Client: The target is an ATP-binding protein from Gemmobacter, possibly just one domain of it: MVFERSHFRADPVSVRAALQRFEQGSVLGPLGADHRDCVLLVLAEVLNNVAEHAYAGDAGPVAVALRLRGRSIEARVVDRGGVAPALGIGRACDPLALPEGGFGTGLIRTLASGICQESRMGCNILQFRMDVDNVA

The starting binder is a nanobody: EVQLQESGGGLVQAGGSLRLSCAASGSISGVLMLGWYRQAPGKQREVVAVILFGGTTKYVDSVKGRFTISRDNAKNTVYLQMNSLKPEDTAVYYCNVARDAGFREGEWGKGTLVTVSS

Co-folded model of the target and the binder:
């Protein structure tokens, strides 16, 4: 089982730096290029949405965990922003509840599966899964 | 910075075909992802098709089997072949890119209008 975790500030510079680290990291680095780029594109869209929306214009903390499980990458993105999702009452595993931005929610839904968003214990949690090829 | 210009839109009858073109001001051979998007009146912009650096293509379910995205690196052009068009495909179509490790979208152009009559 291959696992990688990082935490950083949700601002554009820090998000770019984190994506570069994951690209060369233990989970994504060994993947075939298109699969790695798919994961990075979805992760970028999610993280850029956090940077733009979760903290009402202030940079706040965000944590990302990636895991290779079988033939799937599982990702979890956690922020503590005061701007909670509209469905903050409970678990929202409906992709339509995802924030809009950049390339948009449609890109996330096109490239990823198992998309769930929830608010728990003062945190906003987004999870998604992507099927990938064998490690290069 | 790559600048993109969409063309090829027009009025077409349902069941017809159109080929959209997206001309780039610079080389697209190193671009991580190129995509076609559309925006119908009163709706949000949605992804239609993407093509990745390694050639992998992905499509929204509503166009699978009918639309084909392709790229010609020698001509710095991205294409969307649209077959079996339906009235619900009526929208302004846009292309855009993700170039590097930042994975930020480029600037959106004016798009090209596709109108499908019933």
């Amino acid at each position: 089982m291959v696992f990688e975790r990082s935490h950083f500030r949700a601002d554009p510079v820090s998000v770019r730096a984190a994506l570069q680290r994951f690209e060369q990291g233990s989970v994504l680095g060994p993947l075939g290029a298109d699969h790695r780029d798919c994961v990075l594109l979805v992760l970028a869209e999610v993280l850029n949405n956090v940077a733009e929306h979760a903290y009402a214009g202030d940079a706040g903390p965000v944590a990302v965990a990636l895991r290779l499980r079988g033939r799937s990458i599982e990702a979890r993105v956690v922020d503590r922003g005061g701007v909670a999702p509209a469905l903050g009452i409970g678990r929202a595993c409906d992709p339509l509840a995802l924030p809009e931005g950049g390339f948009g929610t449609g890109l996330i839904r096109t490239l990823a599966s198992g998309i769930c968003q929830e608010s728990r214990m003062g945190c906003n949690i987004l999870q998604f899964r992507m099927d990938v090829d064998n490690v290069a | 910075e790559v600048q993109l210009q969409e063309s090829g839109g027009g009025l077409v009858q349902a069941g017809g075909s159109l080929r959209l073109s997206c001309a780039a001001s610079g080389s697209i051979s190193g671009v991580l992802m190129l995509g076609w998007y559309r925006q119908a009146p009163g709706k949000q912009r949605e992804v239609v098709a993407v093509i990745l650096f390694g050639g992998t293509t992905k499509y929204v379910d509503s166009v699978k089997g009918r639309f084909t995205i392709s790229r010609d690196n020698a001509k710095n052009t991205v294409y969307l072949q649209m077959n079996s068009l339906k009235p619900e495909d009526t929208a302004v179509y846009y292309c855009n890119v993700a170039r590097d490790a930042g994975f930020r979208e480029g600037e959106w152009g004016k798009g090209t209008l596709v109108t499908v009559s019933s």

How does it sit?

Consultant: Every structure and binding outcome here is computed, not measured. Numbering runs sequentially along each chain, not by an antibody scheme.

The nanobody lies against a largely helical surface. In CDR1, L32 touches target D37 and M33 meets target L41. CDR2 wraps around target D34, while its K58 rests on target L111. In CDR3, F103 also meets target L41, and R104 reaches target N48 and E52. Framework residues Y37 and V47 cover parts of the target's stretch from F103 to T110.

Client: The first candidate makes two CDR2 swaps, V to L at position 50 and G to Y at position 55. V50 grazes target L107 and L111, and G55's backbone hydrogen-bonds to target D34. What happens?

Consultant: It is predicted to bind worse, and no reliable pose emerges. Either larger side chain might crowd the interface, but their effects can't be separated here.

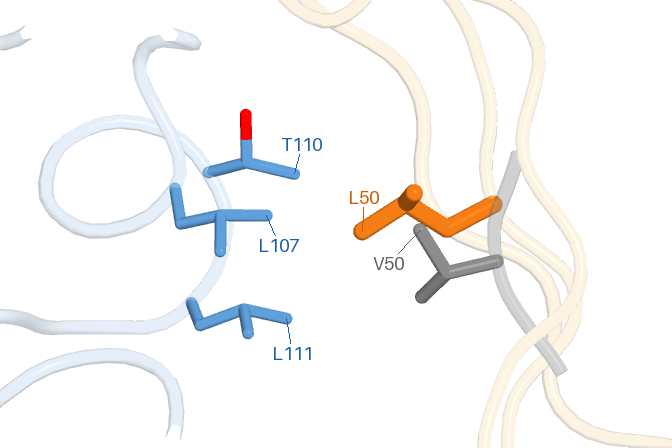
V to L at position 50 beside target L107, T110 and L111, with the old side chain gray, the new one orange and target residues blue. In every panel, a dashed line is a polar contact in that particular model; some don't hold up in repeat predictions, and the text doesn't count them.

Client: What about R to Y at position 104, in CDR3? The arginine lies against target N48 and forms a salt bridge with target E52.

Consultant: Predicted binding is worse, with no dependable placement. Tyrosine cannot supply the charge pairing, which this parent may rely on.

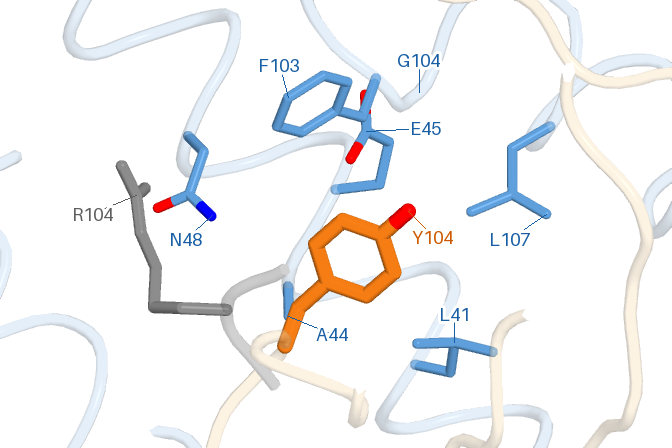
R to Y at position 104, with target L41, A44, E45, N48 and L107.

Client: And Y to L at position 59, a CDR2 residue that only brushes target T110?

Consultant: This candidate is predicted to bind worse and has no convincing pose. Such a faint contact doesn't explain the loss.

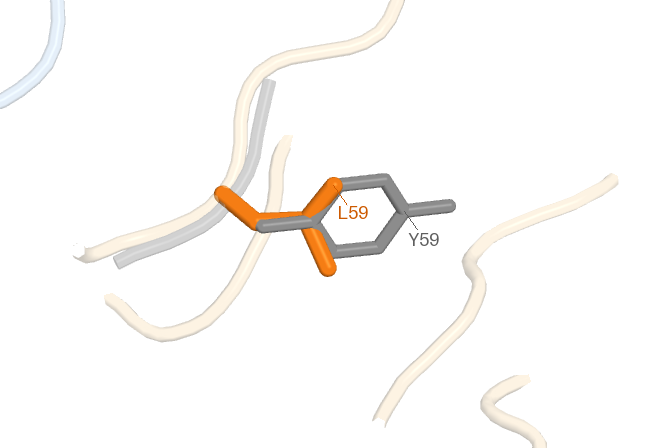
Y to L at position 59, with no target residue near enough to draw.

Client: Take T to L at position 56, in CDR2. The threonine sits against target D34 and hydrogen-bonds to it through both backbone and side chain.

Consultant: The swap is predicted to bind better, and this becomes the parent. The pose shifts: L56 keeps the backbone bond and lies against target D34 and H35, while binder R45 gains contact with target F103. The added packing probably outweighs the lost hydroxyl.

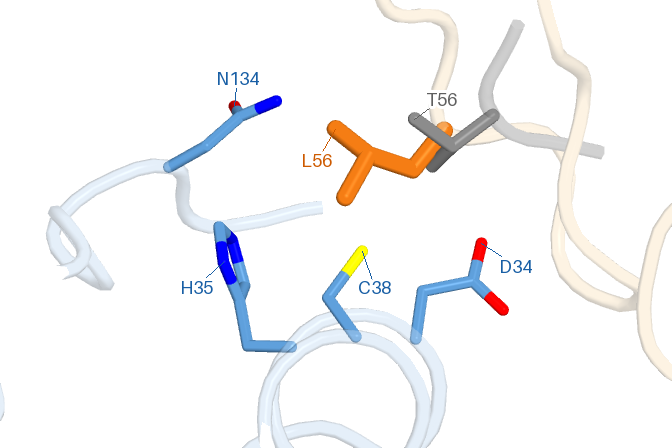
T to L at position 56, with target D34, H35, C38 and N134.

Client: How about L to V at position 52? That CDR2 leucine nestles against target D34 and C38.

Consultant: The prediction is far worse binding, without a trustworthy pose. Valine is shorter and branches next to the backbone, so it likely cannot fill the same space.

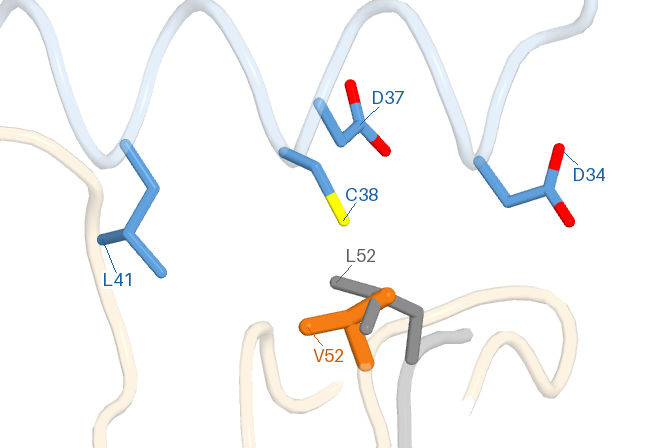
L to V at position 52, with target D34, D37, C38 and L41.

Client: In CDR1, I28 has no lasting contact with the target. What does I to T at position 28 do?

Consultant: It is predicted to bind far better, making it the new parent. T28 has no lasting contact either, and binder L32 loses its contact with target D37. The contacts don't account for the gain; an effect on loop shape is only a guess.

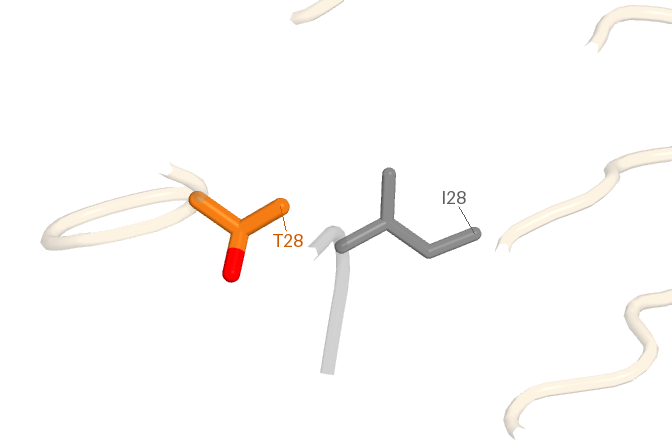
I to T at position 28, with the old binder laid onto the new pose and no target residue near enough to draw.

Client: Consider G to S at position 54, where the CDR2 backbone hydrogen-bonds to target D34.

Consultant: Far worse binding is predicted, and the pose becomes uncertain. Glycine permits backbone angles that other residues resist, and this turn may need them to reach the aspartate.

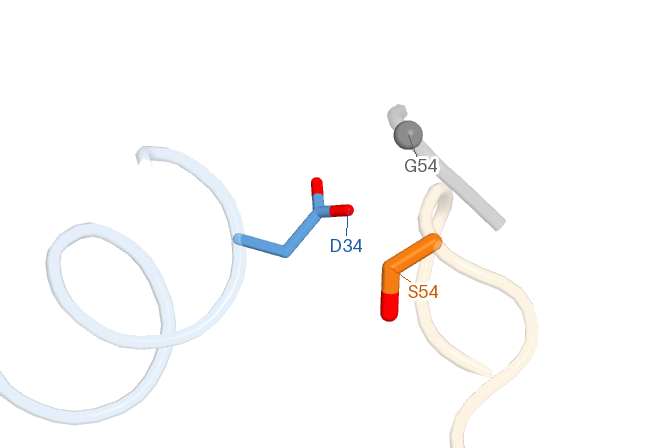
G to S at position 54, with target D34.

Client: And G to H at position 55, whose backbone also bonds to target D34?

Consultant: That too is predicted to bind far worse, with no settled pose. Together with the earlier candidate carrying tyrosine here, it suggests the turn tolerates bulk poorly.

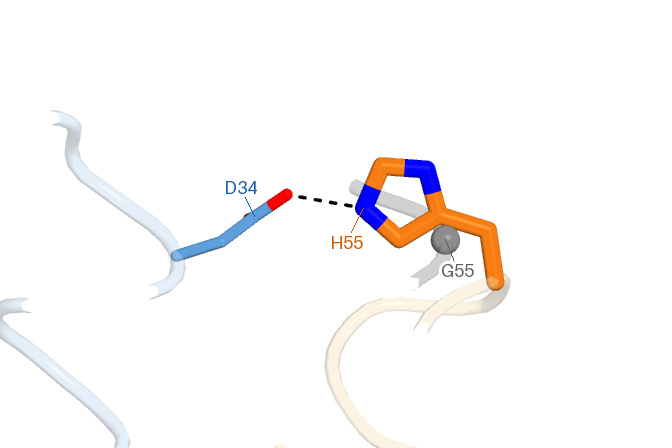
G to H at position 55, with target D34.

Client: What of E to P at position 105? This CDR3 glutamate makes no consistent target contact.

Consultant: Predicted binding is better, so the proline is carried forward. It only skims target T105, but binder A98 now meets target L41, binder F103 meets target L40, and the backbone of binder V47 hydrogen-bonds to target T110. Binder W108 leaves target F103. Proline restricts the backbone and may hold CDR3 in a shape that suits the helix.

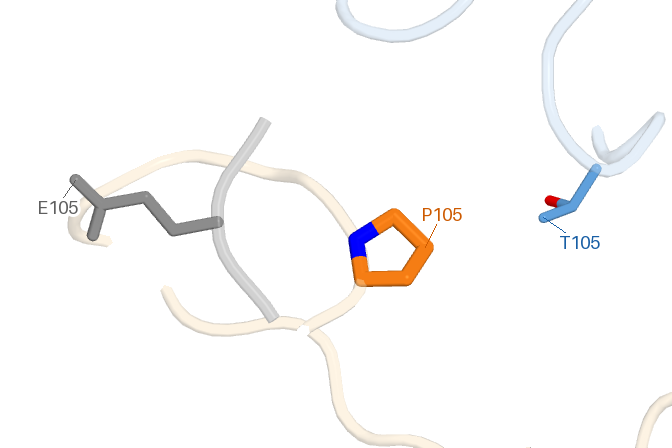
E to P at position 105 near target T105, with the old binder laid onto the new pose.

Client: On this parent, what does R to Y at position 104 give? The arginine still forms its salt bridge with target E52.

Consultant: This time it is predicted to bind about the same, and the parent stays. Y104 lies against target L41, A44, E45 and L107, and hydrogen-bonds to target T105 and, through a backbone bond, N48. Binder A101 gains a contact, while binder L32, Q44 and V47 lose some. The ring's packing may offset the lost salt bridge here, though it did not on the starting design.

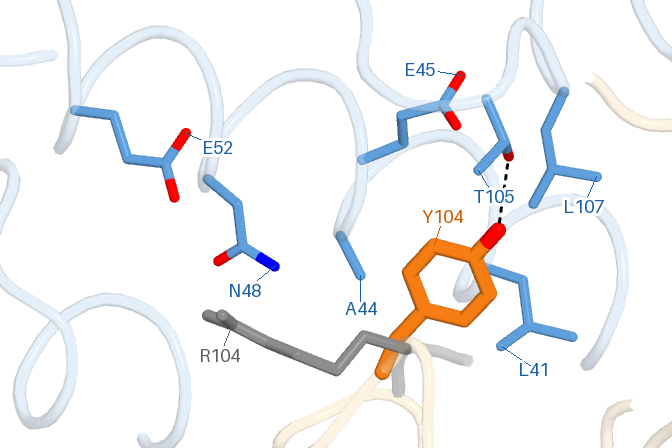
R to Y at position 104, with target L41, A44, E45, N48, E52, T105 and L107.

Client: Then L to Y at position 56? The leucine has its backbone bond to target D34 and touches target D34 and H35.

Consultant: The candidate is predicted to bind worse. Y56 keeps those contacts and adds target C38, so the contacts alone don't explain it. Perhaps leucine fills the space well and a rigid ring fits awkwardly.

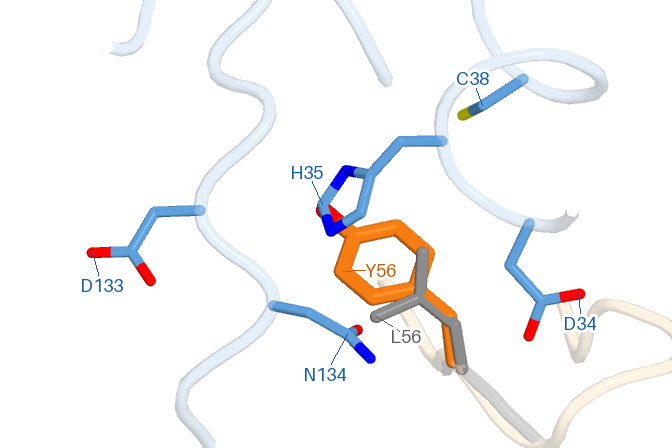
L to Y at position 56, with target D34, H35, C38, D133 and N134.

Client: Suppose we pair L to V at position 32, in CDR1, with F to R at position 53, in CDR2. L32 currently touches target L41, and F53 grazes target D34.

Consultant: Together they are predicted to bind better, and both enter the parent. V32 rests on target D37, and R53 forms a salt bridge with that aspartate, although it also approaches the like-charged target R36. Binder D100 comes near the similarly acidic target E23, binder V47 lets go of target T110, and binder Q44 leaves target E100. The salt bridge is a plausible contributor, but neither swap is tested alone.

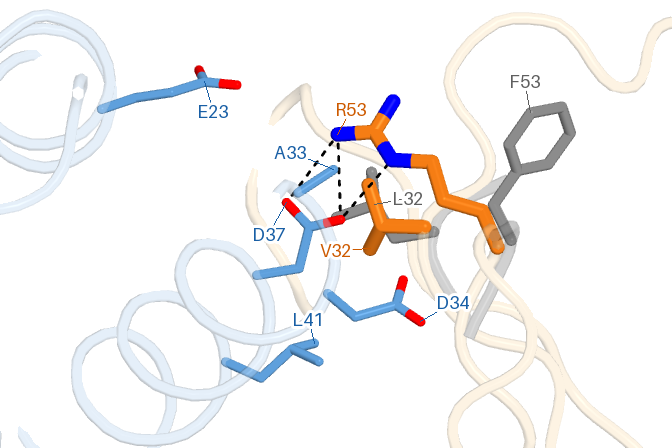
F to R at position 53 and L to V at position 32, with target E23, A33, D34, D37 and L41.

Client: What about K to F at position 58, the CDR2 lysine lying on target L111?

Consultant: Predicted binding is essentially unchanged, so lysine stays. F58 touches target C38, T110, L111 and V135, yet the wider contact brings no benefit. Lysine's hydrocarbon stem may already cover what matters.

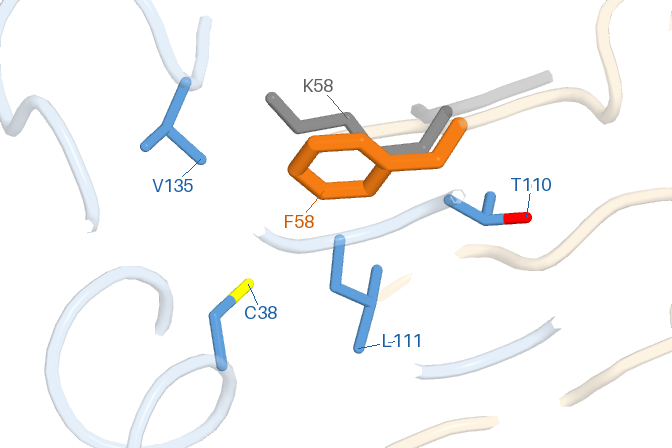
K to F at position 58, with target C38, T110, L111 and V135.

Client: In CDR3, take F to I at position 103 with R to T at position 104. F103 sits against target L19, L40 and L41, while R104 hydrogen-bonds to target N48 and pairs with target E52.

Consultant: That combination is predicted to bind worse. I103 touches target R16 and L19 but not L40 or L41, and T104 has no stable contact. Binder A101 loses a backbone bond to target R16. New packing elsewhere and relief of the like-charge approaches evidently don't compensate. The smaller side chains probably cover too little of the helix, though either swap could be responsible.

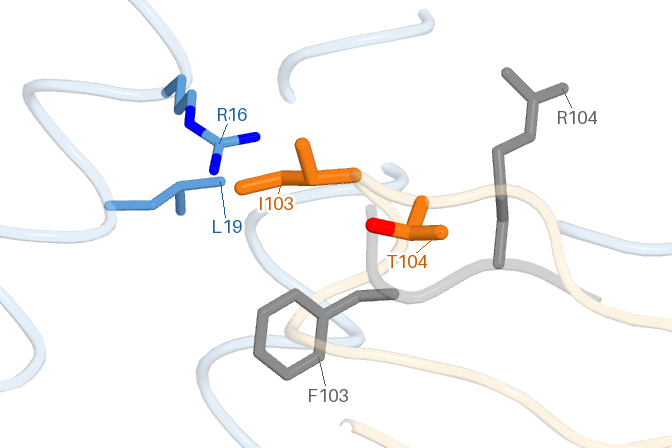
F to I at position 103 and R to T at position 104 near target R16 and L19, with the old binder laid onto the new pose.

Client: And L to T at position 34, a CDR1 residue with no persistent target contact?

Consultant: It is predicted to bind about as well as the parent, which is kept. T34 also stays clear of the target, consistent with the lack of change.

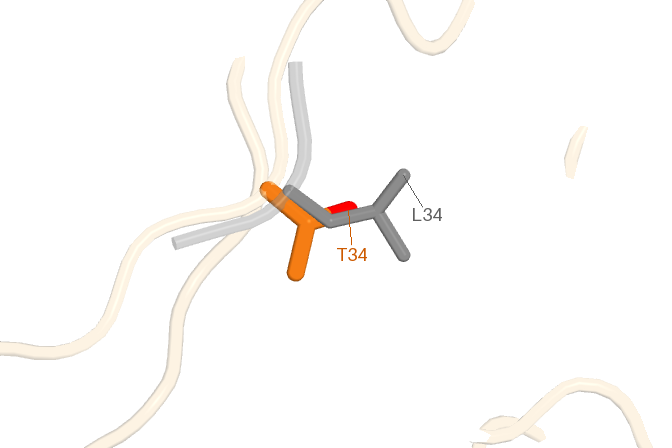
L to T at position 34, with no target residue near enough to draw.

Client: Which design comes out best overall?

Consultant: The one carrying T28, V32, R53, L56 and P105. It has a confidently modelled interface and is predicted to bind far better than the start: EVQLQESGGGLVQAGGSLRLSCAASGSTSGVVMLGWYRQAPGKQREVVAVILRGGLTKYVDSVKGRFTISRDNAKNTVYLQMNSLKPEDTAVYYCNVARDAGFRPGEWGKGTLVTVSS

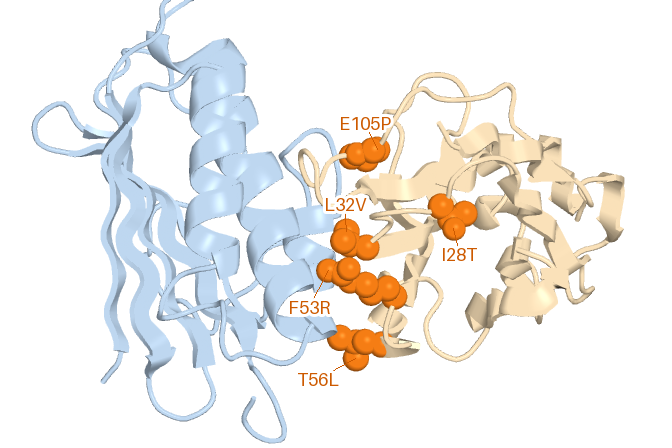
The whole final complex, with the target pale blue, the binder pale orange and side chains that differ from the start as orange spheres.

Client: So what does this target want from a binder?

Consultant: The predictions favor a CDR2 that grips target D34 through its backbone, with glycines at 54 and 55 flanked by leucines at 52 and 56. Binder V32 and R53 are favored as a pair at target D37. Binder M33, V47 and F103 provide nonpolar cover across target L19, L40, L41 and L107, while either lysine or phenylalanine at 58 serves for target L111. At binder position 104, arginine reaches target N48 and E52, and tyrosine matches it only in a later parent. Binder T28 and P105 are favored despite little or no direct contact.

The predictions argue against replacing the two glycines, shortening binder L52, putting tyrosine at 56 or leucine at 59, and shrinking 103 and 104 together. Extra contacts alone do not ensure better predicted binding.